# Designing an antibody against a DUF469 family protein

An antibody approaching this site faced two kinds of chemistry side by side. Helix and strand residues formed a hydrophobic patch, while acidic side chains lay around it, offering charge pairing but resisting burial. The target was a DUF469 family protein from Akkermansiaceae, possibly a single domain of it. All structures and binding outcomes here were computed, and none was tested by experiment.

Target sequence: MKKRLRKKYRVGEFKELCFEFSFDYKGDVAAPECEQFLHAFVEECIEANGLDCEGNITDDSCNIIAKAVDPTQTSEAQRQAVKSWLEARSDVELKSFGELQDAWYASC

Starting antibody Fv: VH: QVQLLQSGAELVRPGASVTLSCKASGYLNIFVQPHWVKQTPVRGLDWIGAFNVGNGKSASNQKVKGRAILTADKSSSTAYMELRSLTSEDSAVYYCTRSLLFLFLQVWGTGTTVTVSS VL: DVLMTQTPLSLPVSLGGQASISCRSSQSLVSSKGNNKLEWYLQKPGQSPKLLIYKASNRLSGVPDRFSGSGSGTDFTLKISRVETEDLGVYYCFQNLQDPPTFGGGTKLEIK

Backbone model:
């Protein structure tokens, strides 16, 4: 397939990837440590790894979709970095952690 | 120590629009949801709406649906509420407040007085 | 919309006395996680509202233990022992389980 068509249909080197995960915060949500944790998650877990995220948070359950700033560059290394960061936390319960998925042609 | 700085008092005519702003001294991220609450002496506190920074969607009370536009700008840590087609019933104090993890309303602004007069 | 009914509307008390404020919701406030999504706020004269209690009974850090929240499902109570002048103002219950979130009508606590 020609490069122009690969770009148009977002396949090959133009395929965009994301991964989904869900976690609960186990600490006191009213304490200042909660906001500090959430700030650390954004800075250290997401942004420091070259990622952006979107979320749907209901009843204090955090459901996150992450992808690289350039989504064609979302990598397994980035996914593993996020998973490891969350698993290292004693104040987090990881509920689910998904594989890399197509951001445009999958339910991601 | 997060504080919410609200825009100043507004005096407007019926039928006009007003945009209220609420600047957070901290950060505005996917876990922080700005809310707007109306207060009058007769009705007390009324929840108006909220903006979900994480997905860019808003929810509003049915009483103001279609007239209220809620937004936020992450780079300036500022939430906005535009209220259109004002009537005298919209004269109130409007608080911005924020929830963390979409829980309780822990941090409140000092309120913006809107007066709608003919 | 979930209707939140507070009683009484006005509650005169003596300094050092006790106060009890009722909040009843038209629907259960128990979340899928088993939490009662009911909050109590106090608005002192000339001030913004302040959170006192969340999840029906959890006091926010810095709230005196003479404030006690209780109840479950649809019936909730805020009790204030040894009332002080700084406790005066309007108390609101609030549900944040069903959209739209809704406040009760308020209870004004005042000195006899």
């Amino acid at each position: 397939m020609k490069k122009r068509l690969r770009k148009k249909y977002r396949v090959g080197e133009f395929k965009e990837l994301c991964f989904e995960f869900s976690f609960d915060y186990k600490g006191d949500v009213a304490a200042p440590e909660c906001e500090q944790f959430l700030h650390a998650f954004v800075e250290e877990c997401i942004e420091a790894n070259g990622l952006d995220c979107e979320g749907n948070i209901t009843d204090d359950s955090c459901n996150i979709i992450a992808k690289a700033v350039d989504p064609t560059q979302t990598s397994e290394a980035q996914r593993q970095a996020v998973k490891s960061w969350l698993e290292a936390r004693s104040d987090v319960e990881l509920k689910s952690f998904g594989e890399l998925q197509d951001a445009w042609y999958a339910s991601c | 120590q997060v504080q919410l700085l609200q825009s100043g008092a507004e005096l407007v005519r019926p039928g006009a629009s007003v945009t209220l702003s609420c600047k957070a001294s901290g950060y505005l991220n996917i876990f922080v949801q700005p809310h707007w609450v109306k207060q009058t002496p007769v009705r007390g506190l009324d929840w108006i709406g909220a903006f979900n920074v994480g997905n860019g969607k808003s929810a509003s009370n049915q009483k103001v649906k279609g007239r209220a536009i809620l937004t936020a700008d992450k780079s300036s840590s500022t939430a906005y509420m535009e209220l259109r087609s004002l009537t005298s019933e919209d004269s109130a104090v409007y608080y911005c407040t924020r929830s963390l993890l979409f829980l309780f309303l822990q941090v409140w602004g000092t309120g913006t007085t809107v007066t709608v007069s003919s | 919309d979930v209707l939140m009914t507070q009683t009484p509307l006005s509650l005169p008390v003596s300094l050092g006395g006790q106060a009890s404020i009722s909040c009843r919701s038209s629907q259960s406030l128990v979340s899928s996680k088993g939490n009662n999504k009911l909050e109590w706020y106090l608005q002192k004269p000339g001030q913004s509202p302040k959170l006192l209690i969340y999840k029906a009974s959890n006091r926010l850090s810095g709230v005196p233990d003479r404030f006690s929240g209780s109840g479950s499902g649809t019936d909730f109570t805020l009790k204030i022992s040894r009332v002080e002048t700084e406790d005066l103002g309007v108390y609101y219950c609030f549900q944040n389980l069903q959209d739209p979130p809704t406040f009760g009508g308020g209870t004004k606590l005042e000195i006899k």

Numbering runs sequentially along each chain, and antibody residues are marked heavy or light. In the starting model, heavy Phe31 sat in the hydrophobic patch, with the oily stretch from heavy Leu100 to Phe104 alongside. Heavy Arg98 and light Lys33 and Lys37 paired with target acids.

Round 1. Heavy N55Y + light K33L had a strongly negative predicted effect. In CDR-L1, light Lys33 had formed a salt bridge with target Asp24 and hydrogen bonds to Ser61 and the Asp59 backbone, whereas leucine only rested against Asp59. Heavy Tyr55 in CDR-H2, like the asparagine before it, merely grazed the target. Losing a positive charge among acids was the likelier cost, though neither substitution was tried alone.

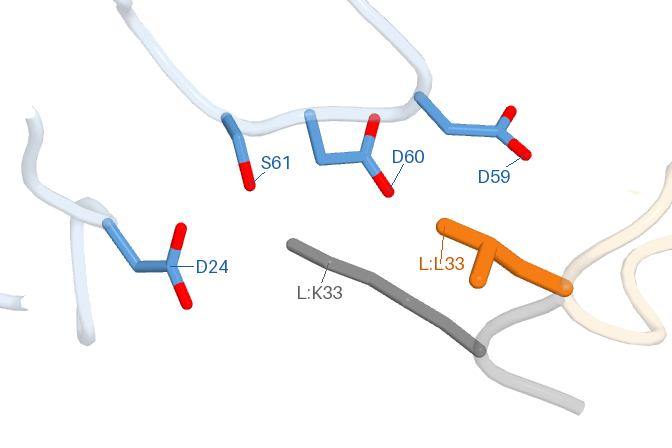
Light K33L near target Asp24, Asp59 and Ser61, with the old side chain gray, the new one orange and target residues blue. In every panel, a dashed line is a polar contact in that particular model; the text counts only contacts that most of the models share.

Round 2. For heavy L101Y + L103I, both in CDR-H3, the predicted effect was negative. Heavy Tyr101 kept leucine's contacts with target Leu38 and Ile57 and also reached Tyr25, Val29 and Cys62. Heavy Ile103 held Val29 but lost Asp60, and heavy Gln106 lost its hydrogen bond to the target Ala30 backbone. The bulkier ring or the branched isoleucine may have strained the loop's fit.

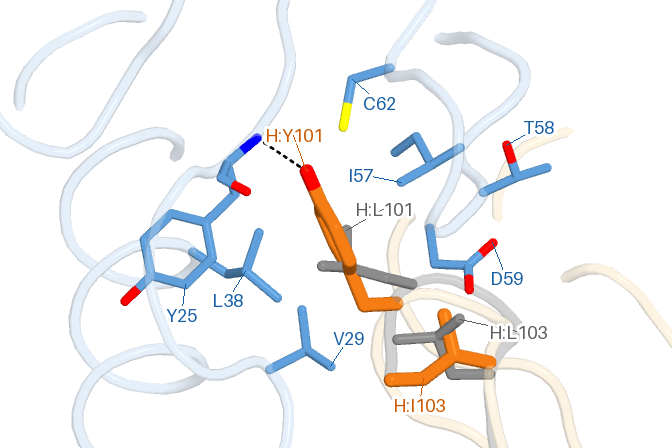
Heavy L101Y + L103I among target Tyr25, Val29, Leu38 and Ile57.

Round 3. Light L60F had a positive predicted effect and became the best design so far. The CDR-L2 leucine had only brushed target Ala30, while phenylalanine packed against it. A broad ring plausibly covered this small nonpolar residue better, outweighing the loss of the heavy Gln106 hydrogen bond to its backbone.

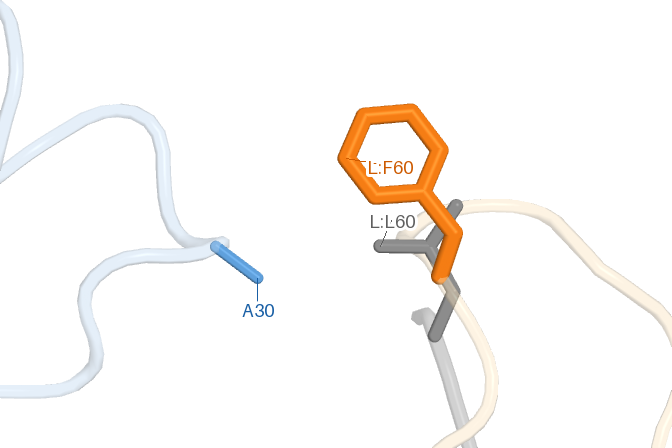
Light L60F beside target Ala30.

Round 4. The predicted effect of heavy N29H was strongly negative. Both side chains at this CDR-H1 position lay against target Val42, but heavy Tyr27 lost its packing on target His39, and light Lys33 lost the hydrogen bond it had by then made to the Asp60 backbone. The larger ring may have disturbed its surroundings in this design.

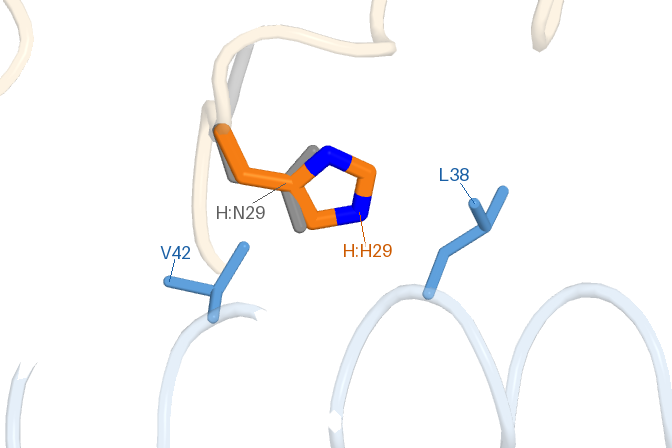
Heavy N29H near target Leu38 and Val42.

Round 5. Heavy F31W + light Y54R was strongly negative in predicted effect, and the complex could not be modelled reliably. Heavy Phe31 in CDR-H1 had nestled among target Phe23, Leu38, Phe41, Val42, Ile57, Cys62 and Ile64. Light Tyr54, a framework residue, had hydrogen-bonded to Asp28 and covered Ala30. Tryptophan may have been too large for the pocket, or arginine a poor cover for alanine.

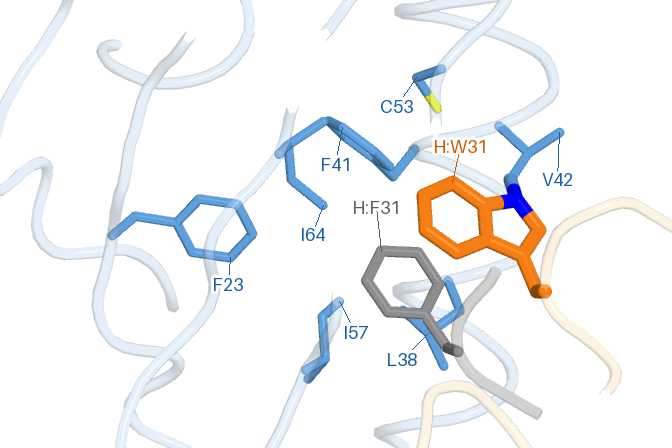
Heavy F31W at the target pocket around Phe23, Leu38, Phe41 and Ile57.

Round 6. With light K33R + N96S, the predicted effect was neutral, and the pair was not kept. Light Arg33 still leaned on target Asp60 but traded lysine's backbone hydrogen bond for a salt bridge with Asp24. It also approached the like charge of target Lys95, which perhaps offset the gain. Neither side chain at light 96, in CDR-L3, made a lasting contact.

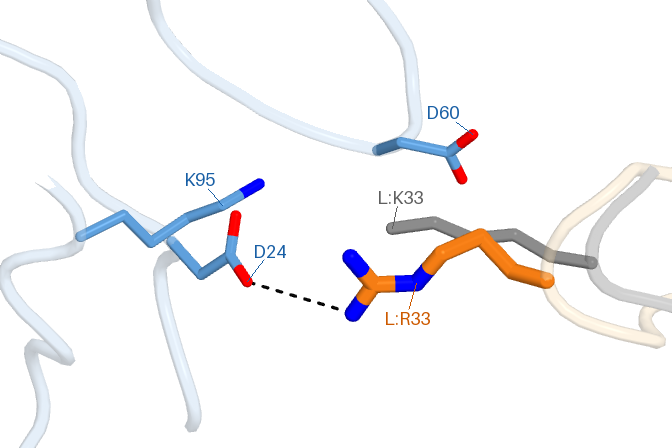
Light K33R near target Asp24, Asp60 and Lys95.

Round 7. Heavy Y27F + R98S produced a large negative predicted effect. In CDR-H1, heavy Phe27 still packed against target His39 but lacked tyrosine's hydroxyl and its hydrogen bond. In CDR-H3, serine could not replace the salt bridge from heavy Arg98 to target Glu35. Either lost link to the target helix could have been responsible.

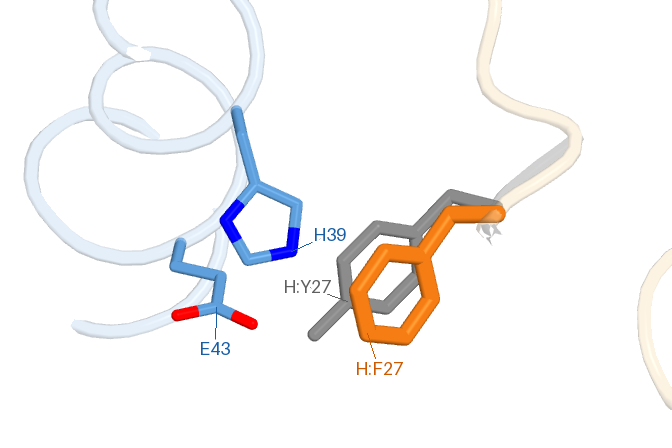
Heavy Y27F near target His39 and Glu43.

Round 8. The predicted effect was strongly negative for heavy I30T + F102Q. Heavy Ile30 had packed on target Cys53 and heavy Phe102 on Ile57, but their polar replacements only skimmed the surface. Heavy Phe31 also lost target Phe23 and Cys62, and heavy Gly54 lost its backbone hydrogen bond to target Gly55. Removing nonpolar bulk probably loosened the fit around the pocket.

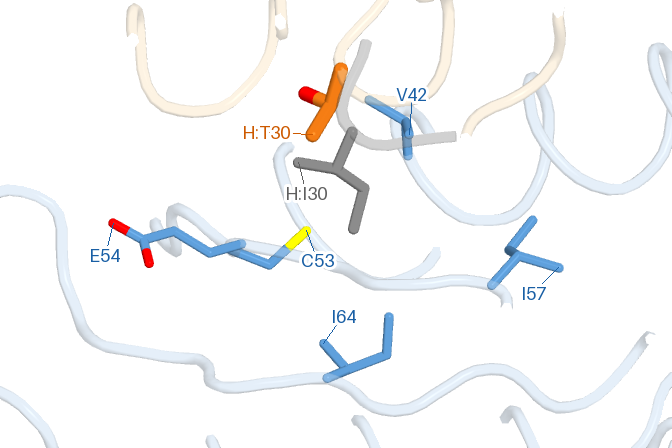
Heavy I30T near target Val42, Cys53 and Ile57.

Round 9. Heavy F31L + F104R had a strongly negative predicted effect, leaving no trustworthy model of the complex. Leucine may have underfilled the pocket that heavy Phe31 had occupied, while arginine put a charge where heavy Phe104 had covered target Ala30. Their separate costs remained unknown.

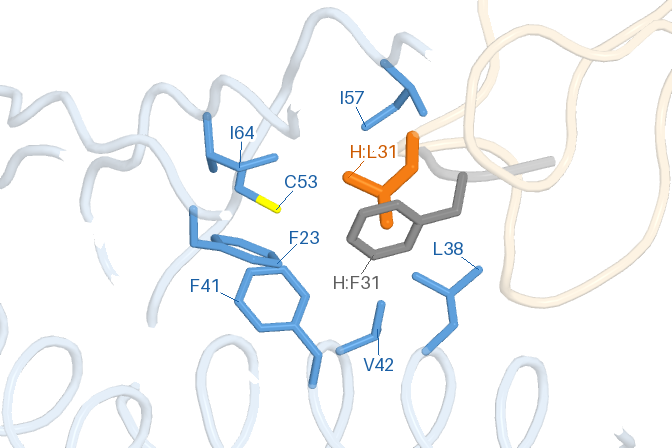
Heavy F31L at the target pocket around Phe23, Leu38, Phe41 and Ile57.

Round 10. For heavy Y27G + L100G, the predicted effect was large and negative. Heavy Gly27 gave up target His39, and heavy Gly100 left Glu35 and Leu38, only grazing Ile57. Heavy Leu101 and Phe102 found new partners, but heavy Phe31, Leu103 and Phe104 each lost packing. Glycine likely left gaps and made the loops more flexible.

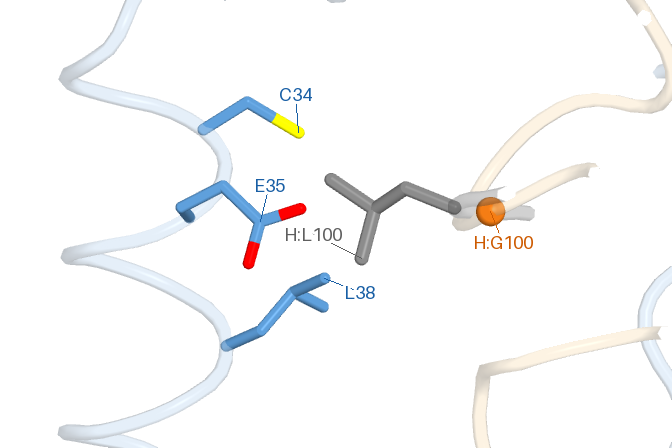
Heavy L100G beside target Cys34, Glu35 and Leu38.

Round 11. Heavy N29H + light K37R came out negative in predicted effect. Heavy His29 stayed against target Val42, and light Arg37 in CDR-L1 preserved lysine's salt bridge with target Asp59. The penalty was smaller than for heavy N29H alone, but these unchanged contacts explained neither the decline nor the difference.

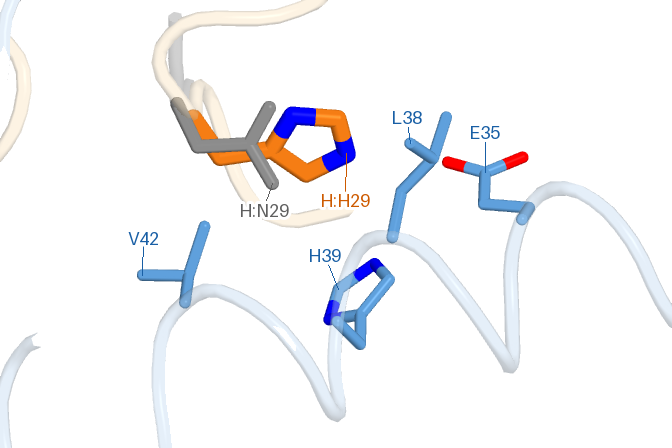
Heavy N29H near target Leu38, His39 and Val42.

Round 12. On its own, light K33R had a negative predicted effect. Arginine left target Asp60 to pair with Asp24, pack on Asp59 and hydrogen-bond to Ser61, while light Asn35 also engaged Asp59. Meanwhile, heavy Gly54 lost its backbone bond to target Gly55, heavy Leu100 lost Glu35 and heavy Phe104 lost Ala30. In this arrangement, the light chain's gains apparently came at the heavy chain's expense.

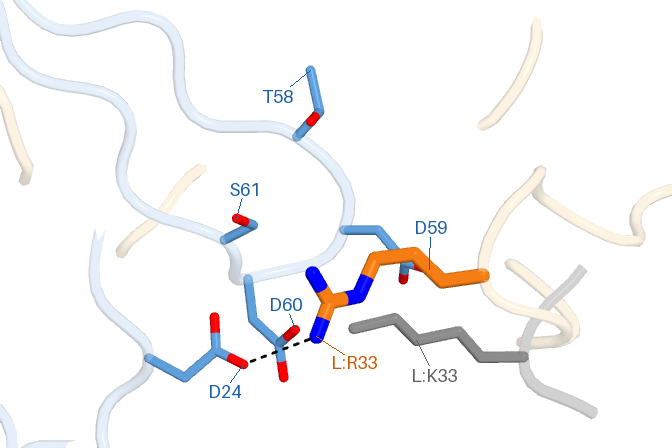
Light K33R among target Asp24, Asp59, Asp60 and Ser61.

Round 13. The predicted effect of heavy F31Y was negative. Tyrosine kept target Leu38, Val42 and Ile57 and added His39, but lost Phe23, Phe41, Cys62 and Ile64. Heavy Leu100 also lost Leu38, and new contacts from heavy Ile30 and Asn52 did not compensate. Burying a hydroxyl is costly, which probably kept the ring from settling fully into the pocket.

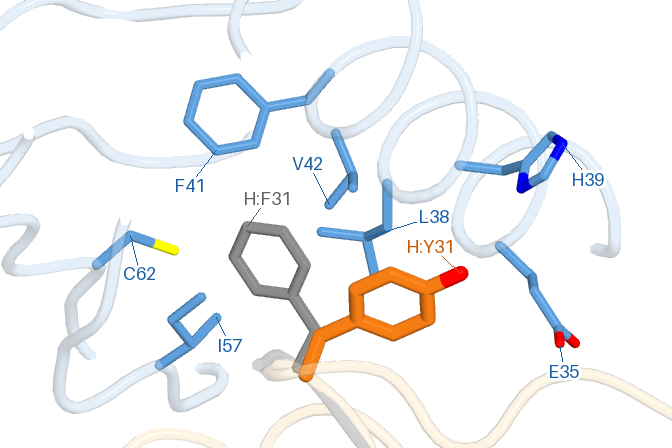
Heavy F31Y among target Leu38, His39, Phe41, Val42 and Ile57.

Round 14. Heavy Y27N + G54Y brought a strongly negative predicted effect and shifted the antibody's position. Heavy Asn27 let go of target His39. In CDR-H2, heavy Tyr54 replaced glycine's backbone bond to target Gly55 with packing along Asp52 to Glu54 and a hydrogen bond to the Cys53 backbone. Despite other new contacts, heavy Phe31 lost target Phe23, Cys62 and Ile64, suggesting that the shift drew it partly out of the pocket.

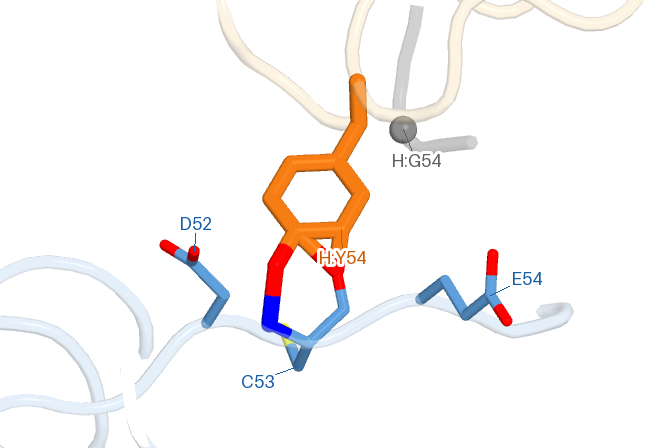
Heavy G54Y near target Asp52, Cys53 and Glu54, with the old binder laid onto the new pose.

Round 15. For heavy N52S + light K33R, the predicted effect was positive, and the pair joined light L60F in the best design so far. Light Arg33 kept lysine's packing and backbone hydrogen bond at target Asp60 and added salt bridges to Asp24 and Asp60, despite the like charge of nearby Lys26. In CDR-H2, heavy Asn52 had grazed target Gly55, and serine made no stable contact. Since arginine alone had been unfavorable, the smaller serine may have indirectly allowed a better fit.

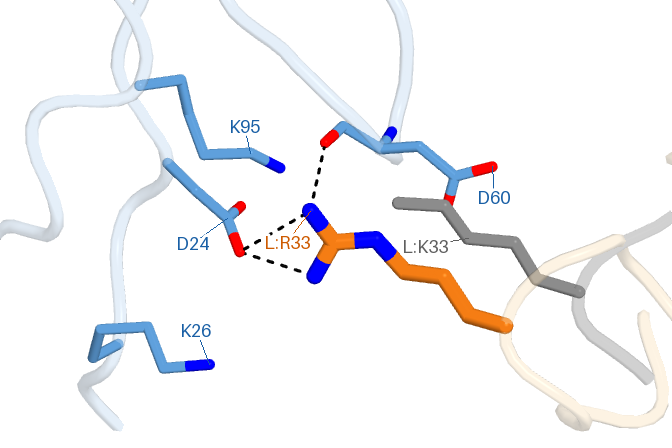
Heavy N52S's partner substitution, light K33R, among target Asp24, Lys26, Asp60 and Lys95.

Round 16. Heavy F102I had a large negative predicted effect. Isoleucine still packed on target Ile57, but heavy Asn55 lost its hydrogen bond to target Asn56, and light Arg33 lost its packing and backbone bond at Asp60. New salt bridges from light Arg33 to Asp59 and light Lys55 to Asp60 did not make up for it. The flat ring may have supported the surrounding interface in a way a branched side chain could not.

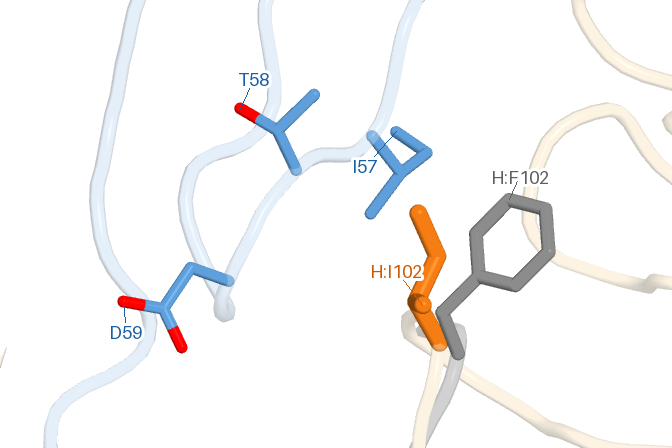
Heavy F102I near target Ile57, Thr58 and Asp59.

Round 17. Heavy N29H, now on the updated design, was neutral in predicted effect and was not kept. Histidine added target Leu38 to the Val42 contact, while heavy Tyr27 lost its packing on His39 and light Arg33 its salt bridge to Asp60. The contrast with round 4 suggested that the cost depended on the rest of the antibody, though the contacts did not show why.

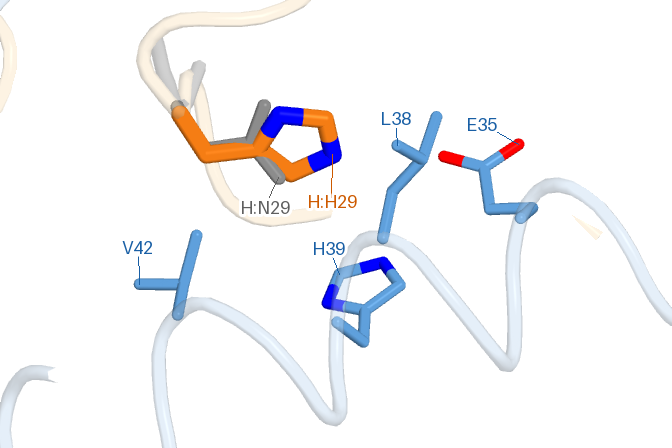
Heavy N29H beside target Leu38, His39 and Val42.

The best design overall came from round 15 and carried heavy N52S with light K33R and L60F. Its interface was modelled with confidence, and its predicted quality was far above that of the start.

Final antibody Fv: VH: QVQLLQSGAELVRPGASVTLSCKASGYLNIFVQPHWVKQTPVRGLDWIGAFSVGNGKSASNQKVKGRAILTADKSSSTAYMELRSLTSEDSAVYYCTRSLLFLFLQVWGTGTTVTVSS VL: DVLMTQTPLSLPVSLGGQASISCRSSQSLVSSRGNNKLEWYLQKPGQSPKLLIYKASNRFSGVPDRFSGSGSGTDFTLKISRVETEDLGVYYCFQNLQDPPTFGGGTKLEIK

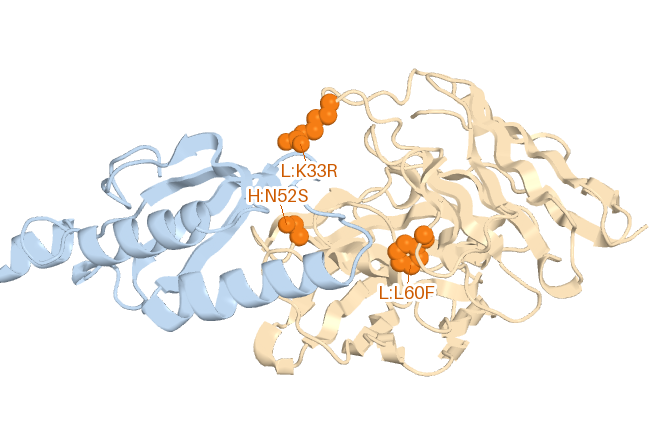
The final complex, with the target pale blue, the antibody pale orange and the side chains that differ from the start as orange spheres.

The predictions favored phenylalanine at heavy 31, in the pocket around target Phe23, Leu38, Phe41 and Ile57, and at heavy 102, against Ile57. Single substitutions supported both, as well as phenylalanine at light 60 over target Ala30. Evidence from paired substitutions, and so less certain, favored nonpolar side chains at heavy 30, 100, 101, 103 and 104, tyrosine at heavy 27 and light 54, and glycine at heavy 54 against the target strand.

Around that core, the models favored positive charges: heavy Arg98 facing target Glu35, light Lys37 facing Asp59, and light 33 near Asp24 and Asp60, where arginine improved on lysine only alongside heavy Ser52. They argued against removing those charges, putting polar groups or glycine into the hydrophobic patch, resizing heavy Phe31, or gaining contacts at the rim while loosening the core.